# Designing a nanobody against a Rhodobacterales UPF0102 protein

Target, UPF0102 protein SAMN05421849_1802: MGNEMQQTRALRGARAYHSGLAAEDSVARLYERRGYRMVARRWRSRAGEIDLVADDSDELVFVEVKKARSFAAAAERIGRRQMRRIGLAAQDYLENSGRGILTNMRFDVALVDAGGGVQLIENAFEAA

Starting nanobody (VHH): EVQLVESGGGLVQAGGSLRLSCVASGITDFDGLMAWYRQPPGNERDWVATIWKGKTKYADSVKGRFTVSRDNAKNTLYLQMNSLEPEDTATYYCWDIRYFIWGQGTLVTVSS

Computed backbone of the complex, before any changes:
Amino acid sequence: MGNEMQQTRALRGARAYHSGLAAEDSVARLYERRGYRMVARRWRSRAGEIDLVADDSDELVFVEVKKARSFAAAAERIGRRQMRRIGLAAQDYLENSGRGILTNMRFDVALVDAGGGVQLIENAFEAA
Amino acid sequence: EVQLVESGGGLVQAGGSLRLSCVASGITDFDGLMAWYRQPPGNERDWVATIWKGKTKYADSVKGRFTVSRDNAKNTLYLQMNSLEPEDTATYYCWDIRYFIWGQGTLVTVSS
């Protein structure tokens, strides 16, 4: 009896770990393992919010984190209006963040499923 | 609908020059961050140059040889390419961050 109640509390903690904040943290750690630094998180602009901004010296990566029950469902939420909002927000970031006016940049989508799995789609908006 | 159309590509001898144009249509203003990229045959797309608010930046491989500019009255972005080398052979694309769009590309071939 006591072991099952302790495991139930641990399982609830693990599920909460995969919620919104945990998903962004998992994605950030993945980029950090790949050599990027997180230079912004949940950065707000009039055009919208940028979930993560990563930097690997000479390249900025703007990352949209998408949570869904599956990778296929998450991928279907990528649309032209979202792309426009991300582009406008990225331009605002460049203006207001103290970065030089111009750097190489990339736009990625990180898909996070219910189990906390992460799939990166680099340059996610080029094939639109 | 916003569209970007590149033109001005072609075959040129090494040491020659070309001027690429990127005409934007369906745009209500022409003042956002824009860039030129290129994709060499069989390779990934590489950044070439960016222009925004009168400021420019270039990839090291083209610095001093290429000049990006824009004519807001004509909704046109330009890339002046001088001292072309065979390594500059690529399809050149313009890009607009605000609309997240690319043009269809224009092929530049530099022969030795």

The site is a helical face of the target running from R80 to E95, together with a loop at L102 to N104, strand residues M105 and F107, and nearby F125 and E126. The nanobody's CDR3 lies against the helix and strand, while CDR2 meets the end of the helix and the loop. Numbering runs sequentially along each chain rather than following an antibody scheme.

All structures and outcomes here are model predictions, and none is an experimental measurement. Each step mutates the binder and is compared with the current lead, which at first is the starting nanobody.

## CDR1 and CDR2 at the end of the helix

Step 1 is T28I/W52L. Binder T28 has no lasting contact with the target, while W52 rests against target Q91, L94 and E95. The modelled interface improves, and both mutations are carried forward. L52 keeps Q91 and E95, gives up L94 and reaches target L102, while I28 stays out of contact. Leucine may fit between helix and loop better than a broad indole ring, although the two mutations are not tested separately.

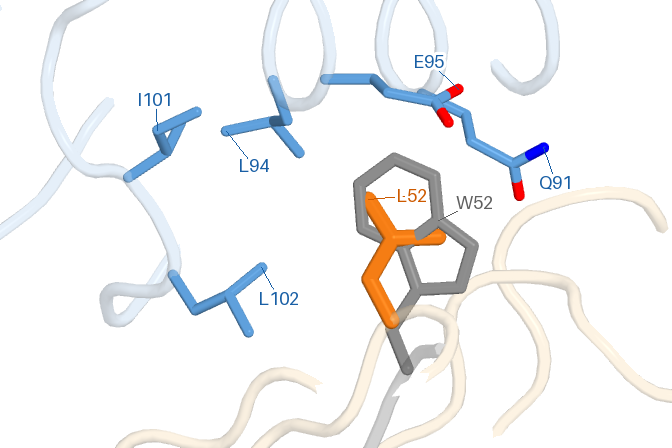
W52L beside target Q91, L94, E95 and L102, with the old side chain gray, the new one orange and target residues blue. Only one of the repeated predictions is pictured each time, with dashes for its possible hydrogen bonds; the text follows the consensus of the predictions, so the two can differ.

Step 2 is L52I/K55I. Binder L52 spans target Q91, E95 and L102, and K55 only brushes L102. The pair is predicted to be deleterious. I52 retains just E95, and I55 makes no consistent contact. Isoleucine is as hydrophobic as leucine but branches closer to the backbone, so shape probably matters here.

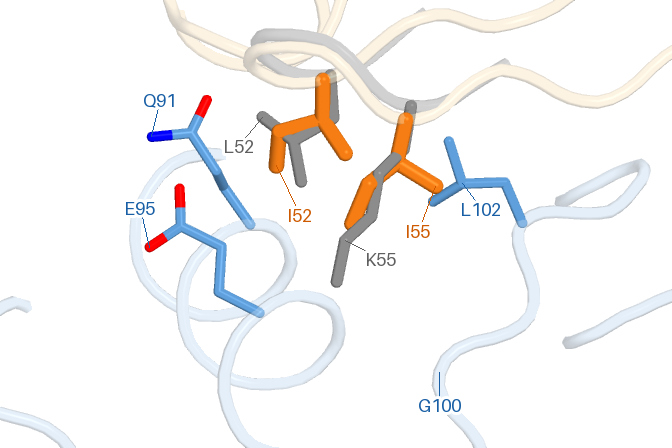
L52I/K55I with target Q91, E95, G100 and L102.

In step 3, L33I/K57I, binder L33 starts with a backbone hydrogen bond to target Q91 and contacts with Q91 and M105, while K57 leans on target L102. By the model, this variant is far less likely to bind. It cannot be placed reliably on the target, leaving no contacts to interpret and no way to tell which mutation is responsible.

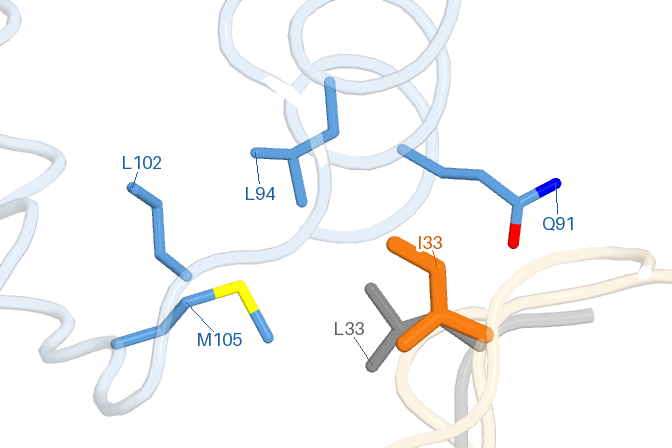
L33I with target Q91, L94, L102 and M105.

Step 4 brings K57R/Y58S. Binder K57 lies against target L102, and Y58 has no regular partner on the target. The change is predicted to be advantageous and joins the current lead. R57 still contacts L102 and S58 remains unengaged. Elsewhere, binder L52 picks up target L94, while binder W102 loses target E126. These shifts do not clearly explain the gain.

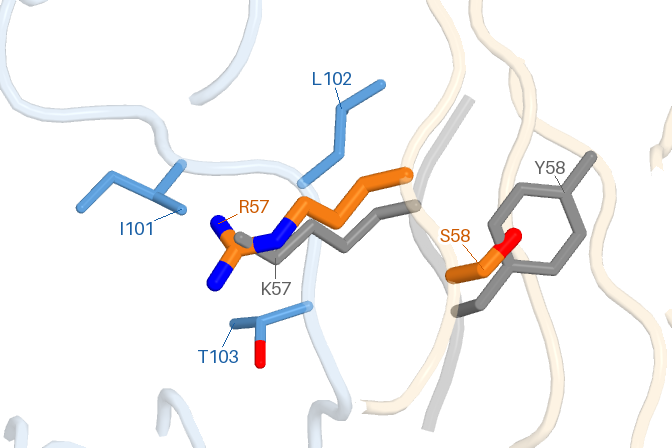
K57R/Y58S near target I101, L102 and T103.

## CDR3 and CDR2 along the helix face

Step 5 combines D31K/R57N/I97L/R98V. Binder D31 has no stable contact, and R57 touches target L102. In CDR3, I97 covers target G87, A90, Q91 and F107, and R98 lies along L88 and Q91. The model finds this design more likely to bind, so it becomes the current lead.

N57 hydrogen-bonds to the backbone of target L102, L97 adds target M105, and V98 sits against target R84 and L88. K31 stays out of contact. Binder W102 gains a hydrogen bond to target E126, though binder W95 loses F107. A short amide suits an exposed backbone, and valine removes a positive charge near R84. Either could help, but the credit belongs to the whole set.

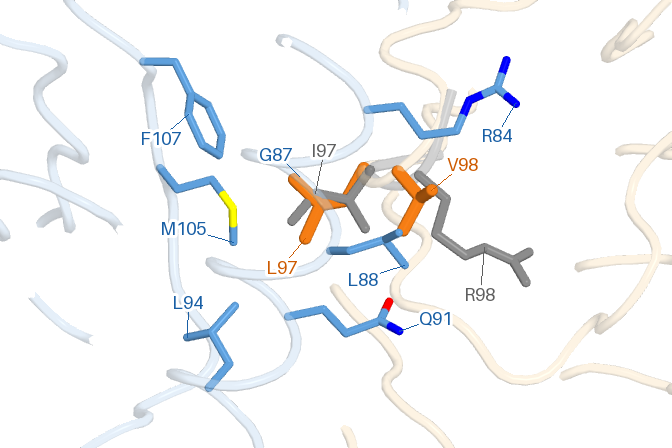
I97L/R98V with target R84, G87, L88, Q91, M105 and F107.

Step 6 is L52W/V98G. Binder L52 now touches target Q91, L94, E95 and L102, and V98 covers R84 and L88. The modelled interface deteriorates sharply. W52 misses L102, G98 only grazes the helix, and the hydrogen bond from binder W102 to target E126 disappears. Thinner packing at both positions is a plausible cause.

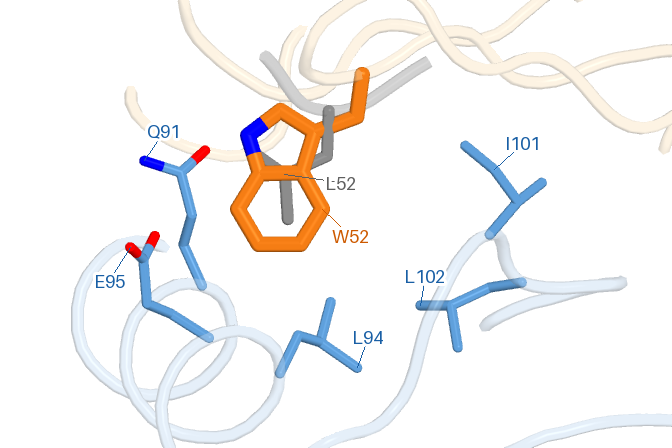
L52W with target Q91, L94, E95, I101 and L102.

Step 7, G32Y/L52G, changes a binder glycine that skims target Q91, along with the leucine bridging helix and loop. The prediction is that this is damaging. Y32 gains contacts with target L88 and Q91, but G52 hardly reaches E95 or L102, and binder K53 trades its salt bridge with E95 for a backbone hydrogen bond. The losses around position 52 seem to outweigh anything the tyrosine adds.

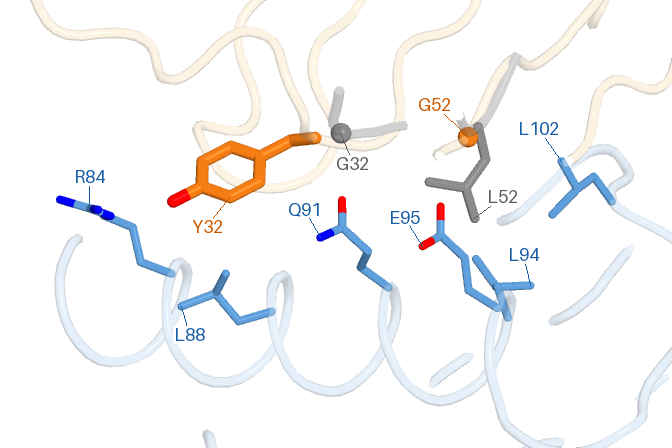
G32Y/L52G with target L88, Q91, L94, E95 and L102.

Step 8 is L97I/Y99F. Binder L97 contacts target G87, A90, Q91, M105 and F107. Y99 lies against target R84 and has a backbone-mediated hydrogen bond with R80. The resulting design is less likely to bind, by the model. I97 loses M105, and F99 keeps R84 without the R80 bond. The salt bridge from binder R45 to target E126 also goes. These conservative swaps may together shift how CDR3 sits.

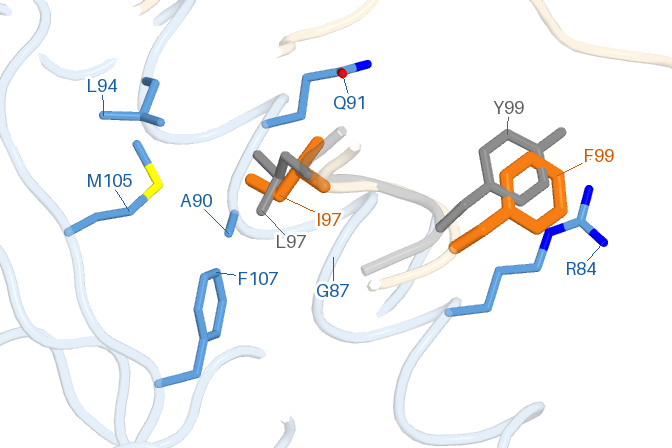
L97I/Y99F with target R84, G87, A90, Q91, M105 and F107.

Step 9, L97I/V98R, restores the starting residues where binder L97 spans helix and strand and V98 touches target R84 and L88. The modelled interface deteriorates. This time I97 keeps M105 but loses A90, while R98 contacts L88 and Q91 instead of R84. The result supports leucine and valine as a pair, and suggests that isoleucine covers this patch less completely.

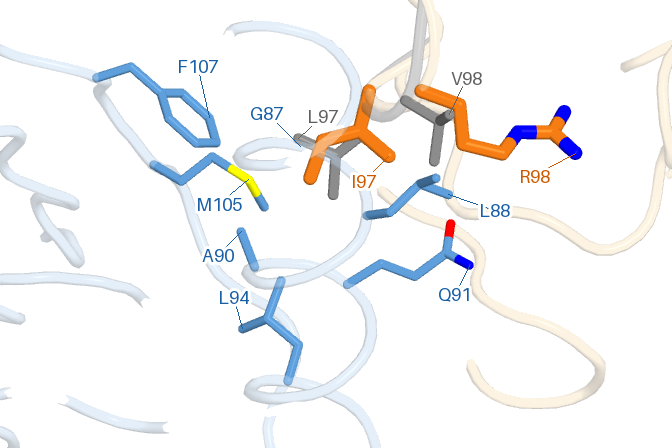
L97I/V98R with target G87, L88, A90, Q91, M105 and F107.

## The target's L102 loop and the adjoining helix

Step 10 is L52P/T56G. Binder L52 sits among target Q91, L94, E95 and L102, while T56 makes only glancing contact with L102. The mutations are predicted to be strongly deleterious, and no dependable binding arrangement emerges. Proline restricts the backbone and glycine loosens it, so a distorted CDR2 is possible, but there are no contacts to confirm that.

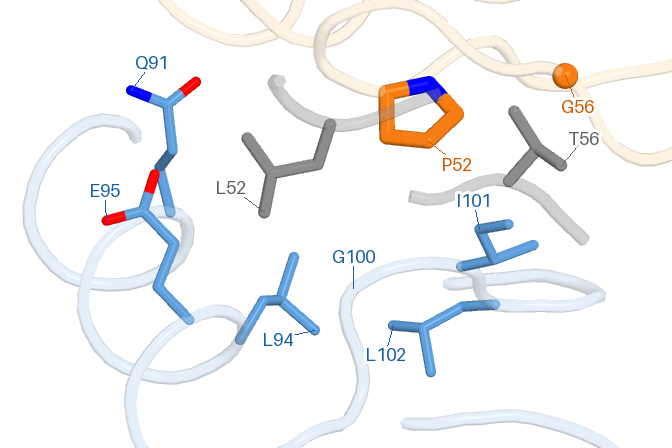
L52P/T56G with target Q91, L94, E95, I101 and L102.

In step 11, N57K/V98T, the outgoing binder residues are the asparagine bonded to the target L102 backbone and the valine against R84 and L88. The model rates the variant much less likely to bind. K57 touches L102 without the hydrogen bond. T98 bonds to target Q91 but leaves R84 and L88, and binder L52 and L97 lose L94 and M105, respectively. Threonine is about the size of valine, so its polarity may be a poor match beside L88.

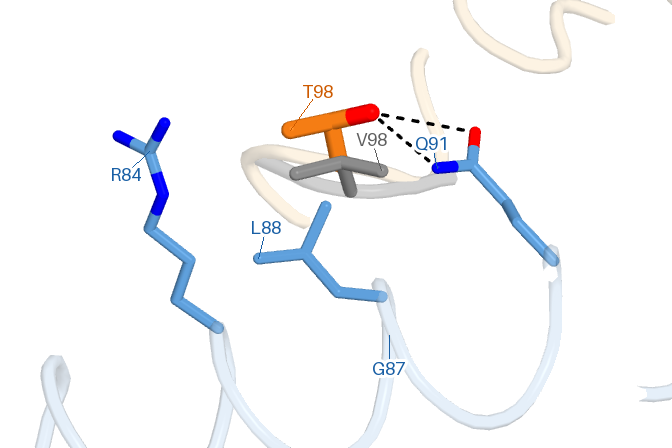
V98T with target R84, G87, L88 and Q91.

Step 12 makes K55Y/L97G/Y99F/I101F. Binder K55 brushes target L102, L97 fills the patch between helix and strand, Y99 engages target R80 and R84, and I101 has no persistent contact. This set is predicted to be severely damaging. The nanobody shifts on the target, with G97 scarcely meeting G87 and F99 losing the R80 bond. Y55 reaches target R99 and F101 grazes R80, but those peripheral contacts probably cannot replace a central leucine.

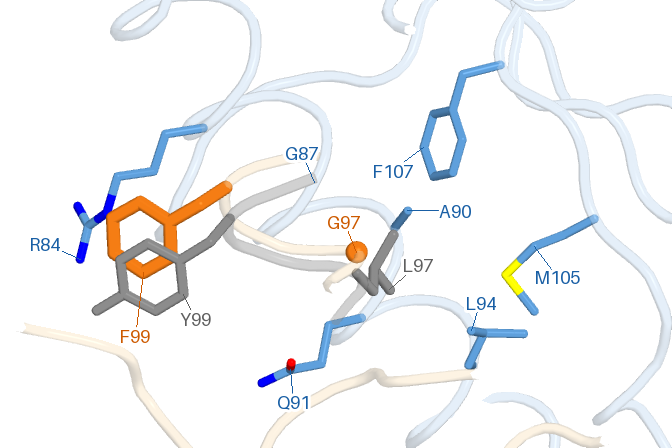
L97G/Y99F with target R84, G87, A90, Q91, M105 and F107.

Step 13 is T50N/K53Q. Binder T50 contacts target L102, and K53 lies against E95 and forms a salt bridge with it. The modelled interface gets worse. N50 keeps L102 and adds a hydrogen bond to the target T103 backbone, while Q53 offers E95 only a neutral hydrogen bond. Binder R45 also loses its salt bridge to target E126. Weaker charge pairing is a reasonable explanation.

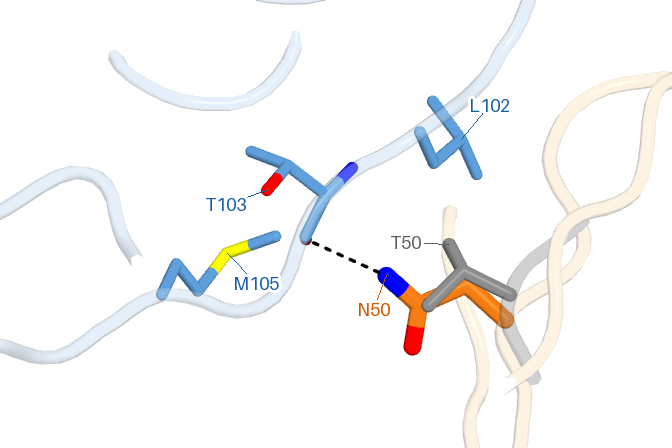
T50N with target L102, T103 and M105.

Step 14, L52Y/N57Y, replaces the binder leucine between helix and loop and the asparagine bonded to target L102. Binding becomes less likely, according to the model. Y52 touches target Q91 and hydrogen-bonds to E95, but misses L94 and L102. Y57 lies against target I101 and L102 without the backbone bond. Framework hydrogen bonds to target N104 rearrange too, suggesting that the rings alter the fit beyond CDR2.

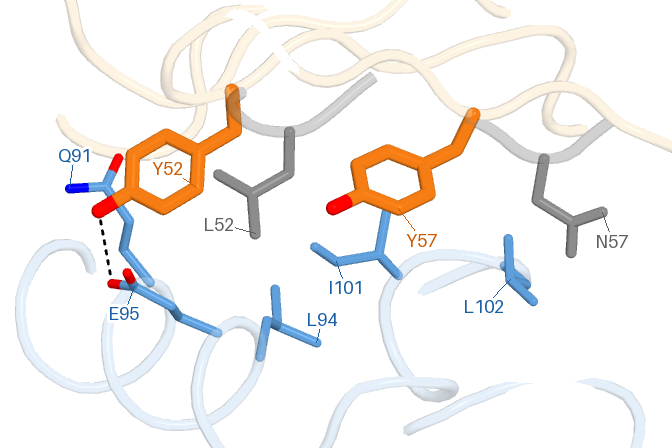
L52Y/N57Y with target Q91, L94, E95, I101 and L102.

Step 15 is I28T/N57K/L97I/V98T. Binder I28 has no regular contact, N57 holds the target L102 backbone, and L97 and V98 cover the helix from R84 to Q91. The predicted effect is highly deleterious. T28 stays unengaged, K57 and T98 make only faint contacts, and I97 retains just target G87 and F107. Binder W47 and T50 also lose target L102. As in step 11, which shares N57K/V98T, both loops appear to loosen.

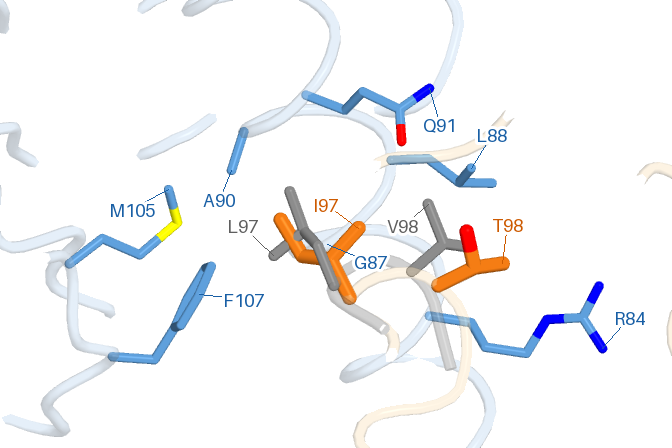
L97I/V98T with target R84, G87, L88, A90, Q91, M105 and F107.

Step 16 is L52N/T56Y, with binder L52 touching target Q91, L94, E95 and L102, and T56 at the fringe of L102. The model predicts a damaging effect. N52 hydrogen-bonds to E95 and keeps L102 but loses Q91 and L94, while Y56 remains marginal. The new polar bond apparently does not repay the lost packing.

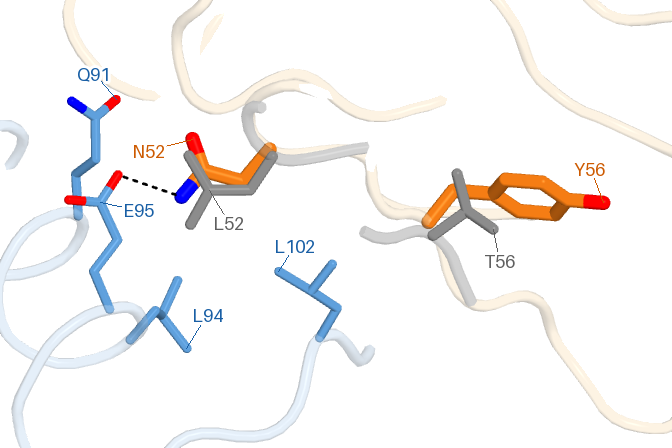
L52N/T56Y with target Q91, L94, E95 and L102.

## The complete interface

The best design overall comes from step 5 and carries T28I/D31K/W52L/K57N/Y58S/I97L/R98V. By the model, it is far more likely to bind than the starting nanobody, and its interface is predicted with confidence.

Its sequence is: EVQLVESGGGLVQAGGSLRLSCVASGIIDFKGLMAWYRQPPGNERDWVATILKGKTNSADSVKGRFTVSRDNAKNTLYLQMNSLEPEDTATYYCWDLVYFIWGQGTLVTVSS

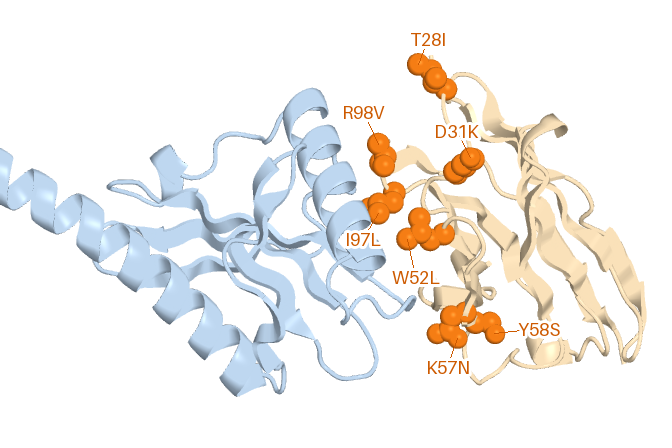
The whole final complex, with the target pale blue, the binder pale orange and side chains that differ from the start shown as orange spheres.

## What this target wants

The predictions favor closely fitted hydrophobic side chains along the target's helix and strand. Binder L97 covers target G87, A90, Q91, M105 and F107, while V98 supplies a small nonpolar surface against R84 and L88. Binder L33 and W95 meet target M105, and the aromatic F100 lies against M83, G87, F107 and F125. At binder position 52 they favor leucine, which bridges the end of the helix and target L102.

Around that core, the favored design has a short amide at 57 for the target L102 backbone, a positive charge at 53 for E95, and tyrosine at 99 beside R80 and R84. Its framework contributes too, with Y37 and W47 at target N104, and R45 and W102 at target E126. Binder positions 28, 31 and 58 have no clear interface role.

The predictions disfavor variants with glycine at 52, 97 or 98, isoleucine in place of the interface leucines, aromatic, polar or proline residues at 52, and threonine or arginine at 98. They also discourage trading established packing or a salt bridge for a new hydrogen bond. Since every step changes several residues, these preferences are inferences from combinations.